# Redesigning a minibinder against a UTRA domain-containing protein

Our target is a UTRA domain-containing protein.

Target sequence: MWINDLCRELERSGYAGQRLTMLFGGPHQSLPSFQRAGVQPGDRIYPVRVHRTRLHVLGMLEVAHIVPYENVGSVLPDDDYVKLLDWRPLKAGCVTEVLVGPPGAPLTFDTVVPGDLLERLTFTSRRGERLLKYVEDGRLIRSVSLHGIYRLAADSAEELDQLVRRDGPSGGADEV

Starting binder: RNVWILNQFGDDDYLFYYDFDRLIDRFLERNGEDYADEDEFDIYERFFEEYEEEFEELERLYDEQEARDDERFR

Modelled complex:
Amino acid sequence: MWINDLCRELERSGYAGQRLTMLFGGPHQSLPSFQRAGVQPGDRIYPVRVHRTRLHVLGMLEVAHIVPYENVGSVLPDDDYVKLLDWRPLKAGCVTEVLVGPPGAPLTFDTVVPGDLLERLTFTSRRGERLLKYVEDGRLIRSVSLHGIYRLAADSAEELDQLVRRDGPSGGADEV
Amino acid sequence: RNVWILNQFGDDDYLFYYDFDRLIDRFLERNGEDYADEDEFDIYERFFEEYEEEFEELERLYDEQEARDDERFR
Repeated sequence: MWINDLCRELERSGYAGQRLTMLFGGPHQSLPSFQRAGVQPGDRIYPVRVHRTRLHVLGMLEVAHIVPYENVGSVLPDDDYVKLLDWRPLKAGCVTEVLVGPPGAPLTFDTVVPGDLLERLTFTSRRGERLLKYVEDGRLIRSVSLHGIYRLAADSAEELDQLVRRDGPSGGADEV
Repeated sequence: RNVWILNQFGDDDYLFYYDFDRLIDRFLERNGEDYADEDEFDIYERFFEEYEEEFEELERLYDEQEARDDERFR
């Protein structure tokens, strides 16, 4: 969950620079199912938010496991599970899946997708490649039109990876 | 392997997004069999066309809430 109030709270609480290990999924467009979308181990996820018609990339997580919510304790240390459950109340009955991975890219709340990249951001579907709908003059004019989970084309995935890496270590070295 | 973008609202107390999820669920229930082989972008585009007025009102209310929550516009 990545509304602007949560992002502000996380940034003020010192979570900037920390690395995600989990994402939650559910049965709704606003909390989508990773399994229904076809997310697999080895895939990458870029969590995002929309703020004042700008798309922000918050980080990246490589998928290790996707499990039913009731089974997540079998794949994580209890400390990590409990810490994530202490985030703002996730409503009971909304979360059905947990996506788990090794610590991902550092969280950031100021990484904006440049308008020219937003205009060419490309997704893949069964029918081929698609541009992002409702982008005008480098701004996303209908923010909920990107509501959910979407597969990126390879060139766009590389461009987002470069945005995320600008503040991180080069050559795959750990951030210290 | 595949790369995904994830834009989600999981613990938002705003009724607007609950109503949005209810509308999309109703749309998919009415039209899900017609969309079994369709691209998720095409499904979303048809949903948006069918509920355009409701969707625009929800976006407007969300933008107003975001403006209030953003201290830079106080």

All structures and binding effects here are model predictions, so experiments might tell a different story.

## F55M/F73Y

Compared with the starting design, the binder carrying F55M/F73Y shows a predicted gain in affinity. Both replacements are in its third helix. Tyr73 rests against target Arg8, where phenylalanine had no steady partner, while Met55 only grazes target Val144. The new contact may help, but we cannot separate the replacements. This variant becomes the running best.

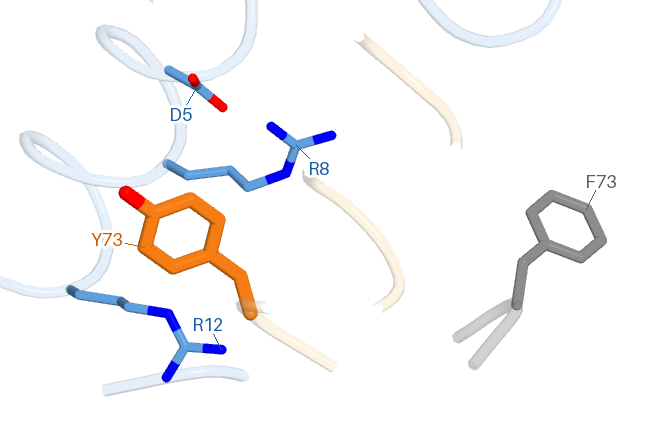
F73Y near target Asp5, Arg8 and Arg12, with the old binder laid onto the new pose, the old side chain gray, the new one orange and target residues blue. Throughout, dashed lines are the polar contacts of just the one model drawn; only those that persist from model to model count as bonds in the text.

## D12A/E56R

Once D12A/E56R is made, the modelled interaction is strengthened. In a binder loop, Ala12 trades a salt bridge to target Arg88 for a backbone hydrogen bond, and touches target Met1. In the third helix, Arg56 turns a salt bridge with target Arg142 into a meeting of like charges. The contacts hardly explain the gain, but both replacements stay.

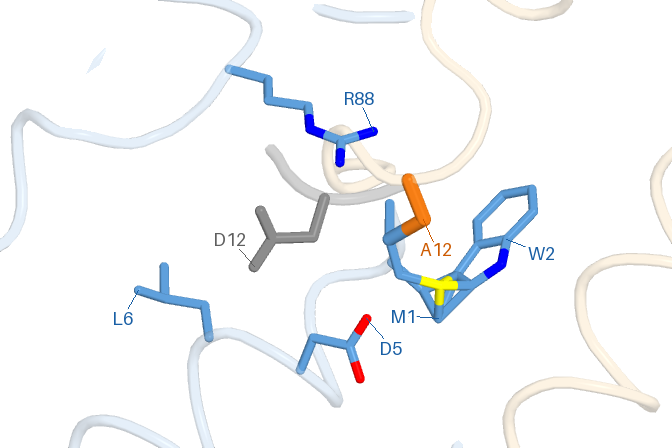
D12A with target Met1, Trp2 and Arg88.

## Q8S/E59N

With Q8S/E59N on the binder, predicted binding is down against the running best. Loop residue Ser8 leaves target Phe24 and Leu31 to hydrogen-bond with target Met1 and Trp2. In the third helix, Asn59 still reaches the target backbone but cannot form a salt bridge with target Arg142. That missing charge is a plausible cause, and we drop the pair.

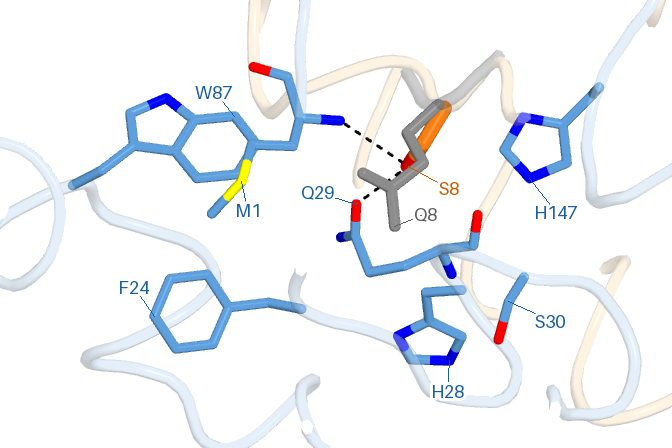
Q8S with target Met1, Phe24 and Ser30.

## N2S/V3D/W4Y

Introducing N2S/V3D/W4Y lowers the predicted affinity. We are now on the binder's strand, whose backbone pairing with the target survives. Ser2 keeps the old contacts, Asp3 loses touch with target Arg44, and Tyr4 gives up target Ala37, Gly38 and a hydrogen bond to Asp43. We cannot single out a cause, and the running best stands.

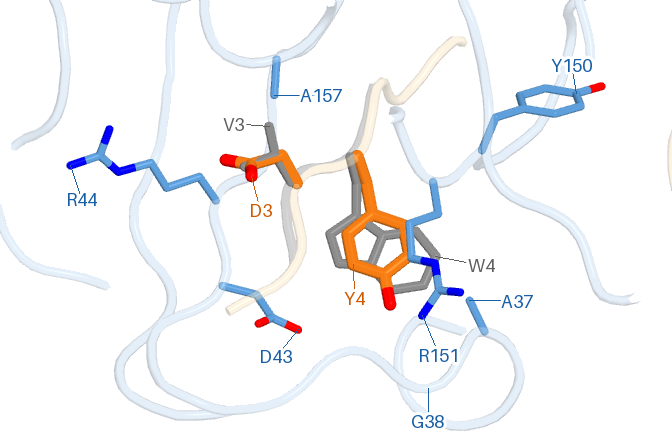
W4Y and V3D with target Ala37, Asp43, Arg44 and Arg151.

## N7D/Y44T/R46G/L61E

Against the running best, the binder carrying N7D/Y44T/R46G/L61E shows a computed loss of affinity. Just past the strand, Asp7 hydrogen-bonds to target His147 instead of the Leu146 backbone. In the second helix, Thr44 finds hydrogen bonds but loses the ring's contact with target Ser145 and His147. Binder positions 46 and 61 were scarcely engaged, though glycine may loosen the helix. We keep none of these.

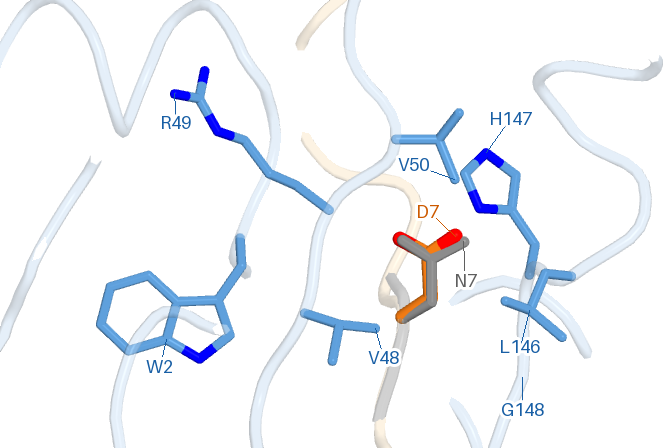
N7D with target Val48, Leu146, His147 and Gly148.

## W4Y/F9L/E40D/E59D

Once W4Y/F9L/E40D/E59D is made, the predicted interaction is stronger. Tyr4 still lies against target Val39, Ile45 and Ile149, so tryptophan appears dispensable. Loop residue Leu9 adds a backbone hydrogen bond to target His147. In the second helix, Asp40 forms a salt bridge with target Arg36, where glutamate made only glancing contact, and Asp59 preserves the bridge to target Arg142. The credit is shared, and all four go forward.

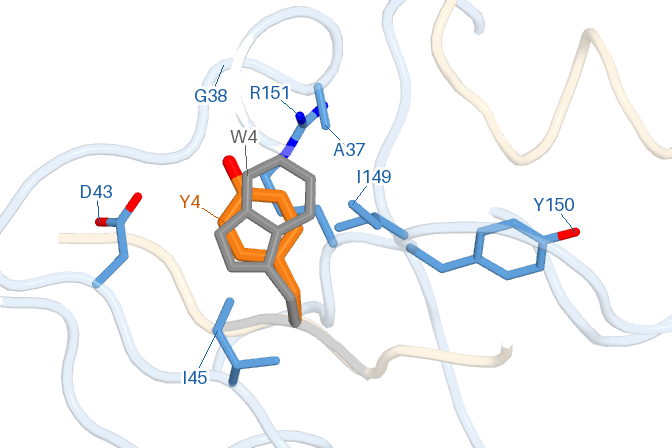
W4Y with target Asp43, Ile45, Ile149 and Arg151.

## N2S/V3D/Q8S

With N2S/V3D/Q8S on the binder, computed binding is essentially flat. Ser2 and Asp3 maintain the strand pairing, and Ser8 hydrogen-bonds to the backbone of target Ser30 rather than Phe24. Since binder positions 2 and 3 pair through their backbone, their side chains may have some freedom. The running best is unchanged.

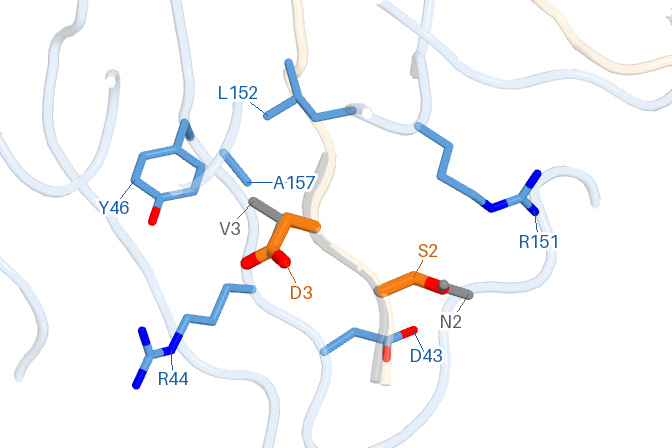
V3D and N2S with target Asp43, Arg44, Tyr46 and Leu152.

## V3D/Q8S

Introducing just V3D/Q8S keeps the predicted affinity about where it is. Asp3 again lies against target Tyr46, Leu152 and Ala157, and Ser8 again finds target Ser30. Set beside the previous variant, this suggests that N2S makes little difference. We leave the pair behind.

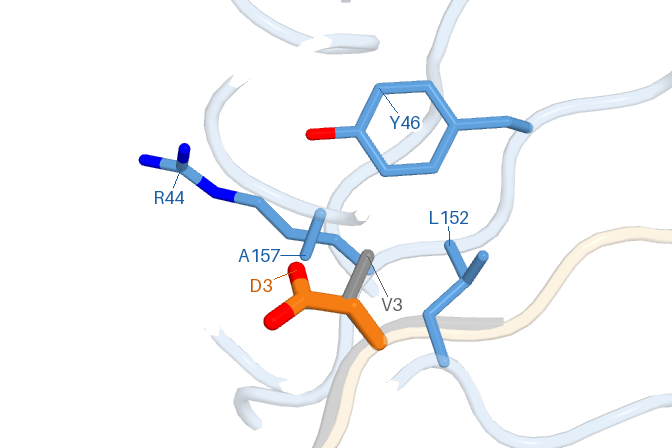
V3D with target Arg44, Tyr46, Leu152 and Ala157.

## D37M/Y44F

Relative to the running best, the binder carrying D37M/Y44F shows no real change in predicted affinity. Loop position 37 holds target Arg126 through its backbone, which methionine does equally well. Phe44 meets target His147 and Gly148 just as tyrosine did, so the hydroxyl seems optional in this setting. Neither replacement is kept.

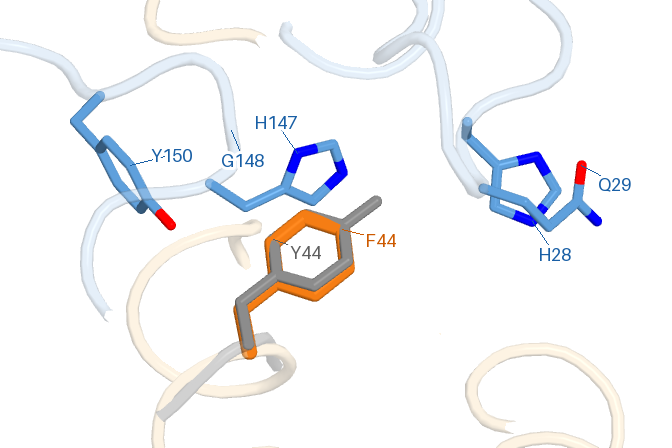
Y44F with target His147 and Gly148.

## G10A/L28H

Once G10A/L28H is made, the predicted interaction is severely undermined, and the binder has no reliable placement on the target. Neither Gly10, in a loop, nor Leu28, in the first helix, had a steady target partner, so lost contacts do not explain this. Perhaps the loop needs glycine's flexibility, or the fold needs leucine. We discard the variant.

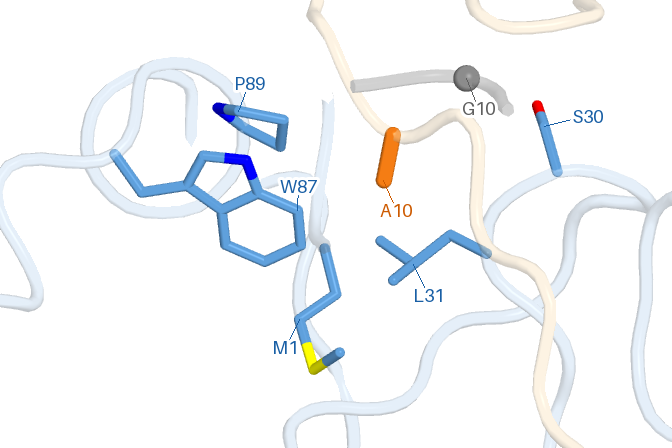
G10A with target Met1, Ser30 and Leu31.

## N7K/R46F

With N7K/R46F on the binder, predicted binding is far down. Lys7 stretches to target Val50 and Ser143 but loses the hydrogen bond to the Leu146 backbone, as Asp7 did. Binder Leu9 and Phe20 also lose contacts around target His147. Phe46 removes a like-charge encounter with target Arg127 but finds no partner. Asparagine may be what organizes this loop, though it is not tested alone. The running best stays.

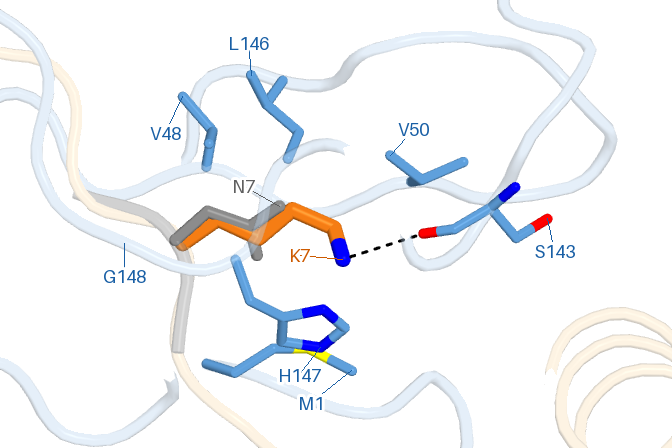
N7K with target Val50, Ser143, Leu146 and His147.

## Y4N/D11S

Introducing Y4N/D11S reduces the computed affinity. Asn4 hydrogen-bonds to target Asp43 and Arg151, but abandons the hydrophobic contacts with target Val39, Ile45 and Ile149, and the strand's pairing with target Arg44 and Tyr46 frays. Loop position 11 is marginal before and after. The likely lesson is that position 4 needs a large ring, and we keep tyrosine and aspartate.

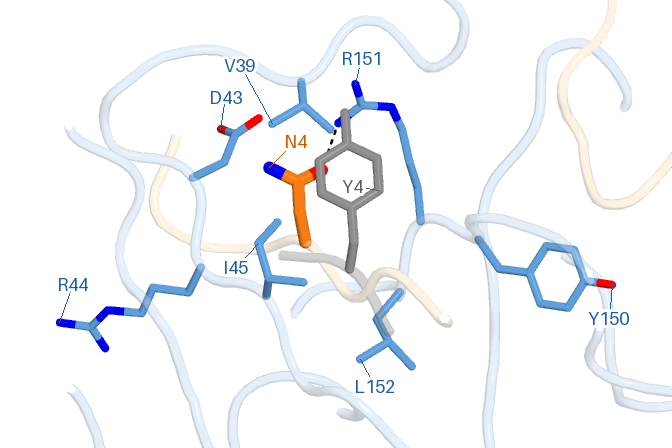
Y4N with target Val39, Asp43, Ile45 and Arg151.

## Q8S/D21H/F48M

Compared with the running best, the binder carrying Q8S/D21H/F48M shows a predicted gain in affinity. Yet each site loses something. Ser8 only brushes the target, His21 in the first helix gives up hydrogen bonds to target Ser30, and Met48 in the second keeps only target Tyr134 and Ser145. Elsewhere, binder Ile24 and Asp40 settle against target Leu31, so repacking may be responsible. We carry all three forward.

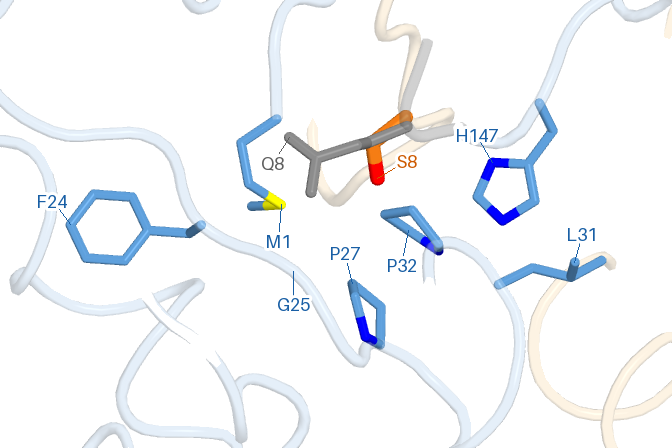
Q8S with target Met1, Phe24, Leu31 and Pro32.

## R1F/E38Q/E66R

Once R1F/E38Q/E66R is made, the modelled interaction is greatly weakened. At the binder's tip, Phe1 lies against target Asp43 and Arg44, while loop residue Gln38 gains a backbone hydrogen bond to target Arg36. In the third helix, Arg66 loses glutamate's hydrogen bonds to target Asn4, His51 and Arg52. A positive charge beside that arginine seems the likeliest problem. We set the variant aside.

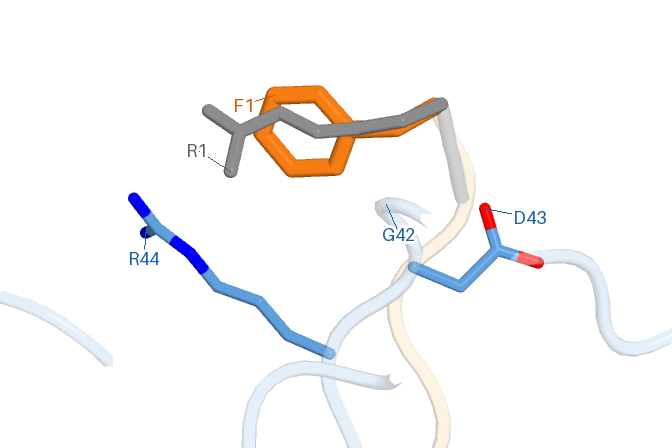
R1F with target Gly42, Asp43 and Arg44.

## Y17W/I43A/Y44T/E66L

With Y17W/I43A/Y44T/E66L on the binder, predicted binding falls sharply. Trp17, in the first helix, has no steady partner. In the second helix, Ala43 and Thr44 both let go of target Leu31, and Leu66 cannot supply glutamate's hydrogen bonds. Lost bulk and lost polar contacts could both contribute, so again the running best stands.

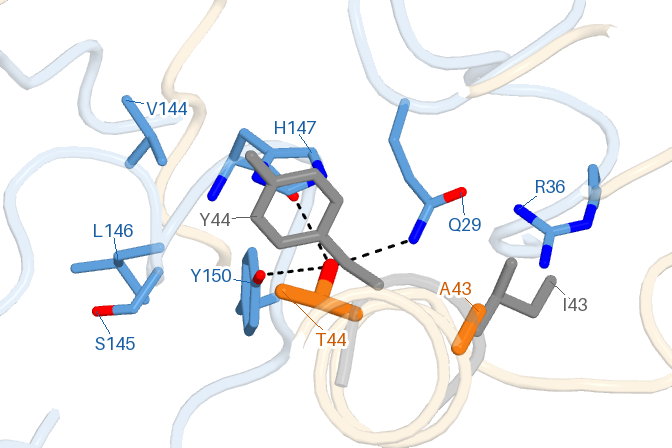
Y44T and I43A with target Gln29, Ser145, His147 and Tyr150.

## G10E/F41Y

Introducing G10E/F41Y lowers the predicted affinity by a wide margin. Glu10 engages target Met1 and Lys91, while binder Leu9 loses contact with target Val144 and His147. In the second helix, Tyr41 hydrogen-bonds to the backbone of target Leu131 but leaves Phe123 and Leu132. A distorted loop, or a hydroxyl unsuited to that hydrophobic patch, could explain it. Neither replacement stays.

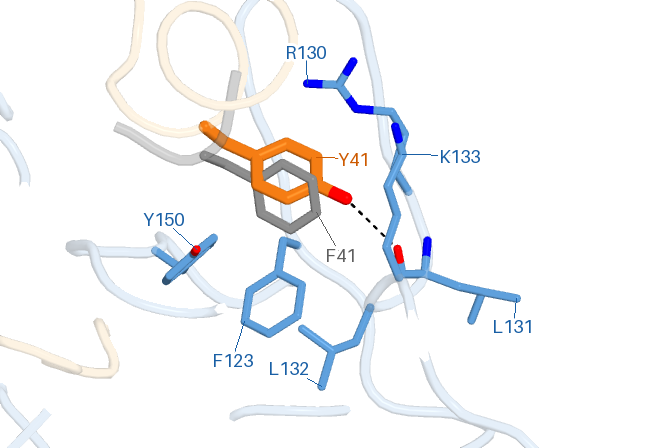
F41Y with target Phe123, Leu131, Leu132 and Tyr150.

## What this target wants

Our overall best is the variant that added Q8S/D21H/F48M, with a confidently modelled interface and predicted binding far better than the start.

Final binder: RNVYILNSLGDADYLFYYDFHRLIDRFLERNGEDYADEDDFDIYERFMEEYEEEMRELDRLYDEQEARDDERYR

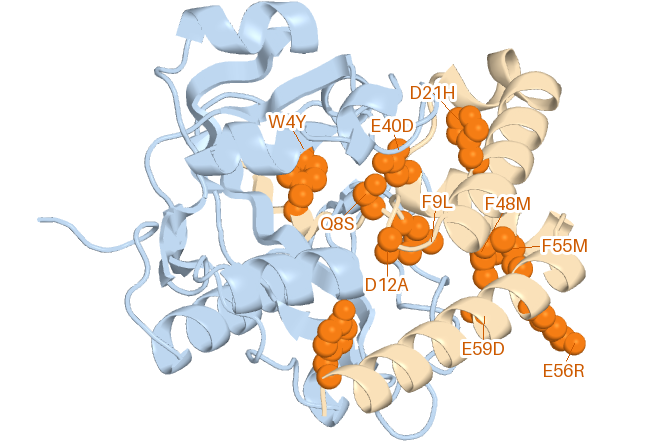
The final complex, with the target pale blue, the binder pale orange and side chains that differ from the start as orange spheres.

The predictions favor a binder strand that pairs with the target's backbone, with an aromatic ring at position 4 against target Val39, Ile45 and Ile149. Binder Ile5 and Leu6, never varied, add hydrophobic contact, while positions 2 and 3 can tolerate change. In the following loop, the favored designs retain Asn7 and Gly10.

Along the binder's helices, the predictions favor phenylalanine at 41, against target Phe123 and Leu132, and an aromatic ring at 44, near target His147. They also favor acidic side chains at 40, 59 and 66, facing target Arg36, Arg142 and the His51–Arg52 region respectively.

What should we avoid? Predicted binding falls in variants that put small polar residues at binder positions 4 or 44, add a hydroxyl at 41, replace Asn7 or Gly10, or remove the acid at 59 or 66. Each of those changes came with others, so treat these preferences as inferences to test.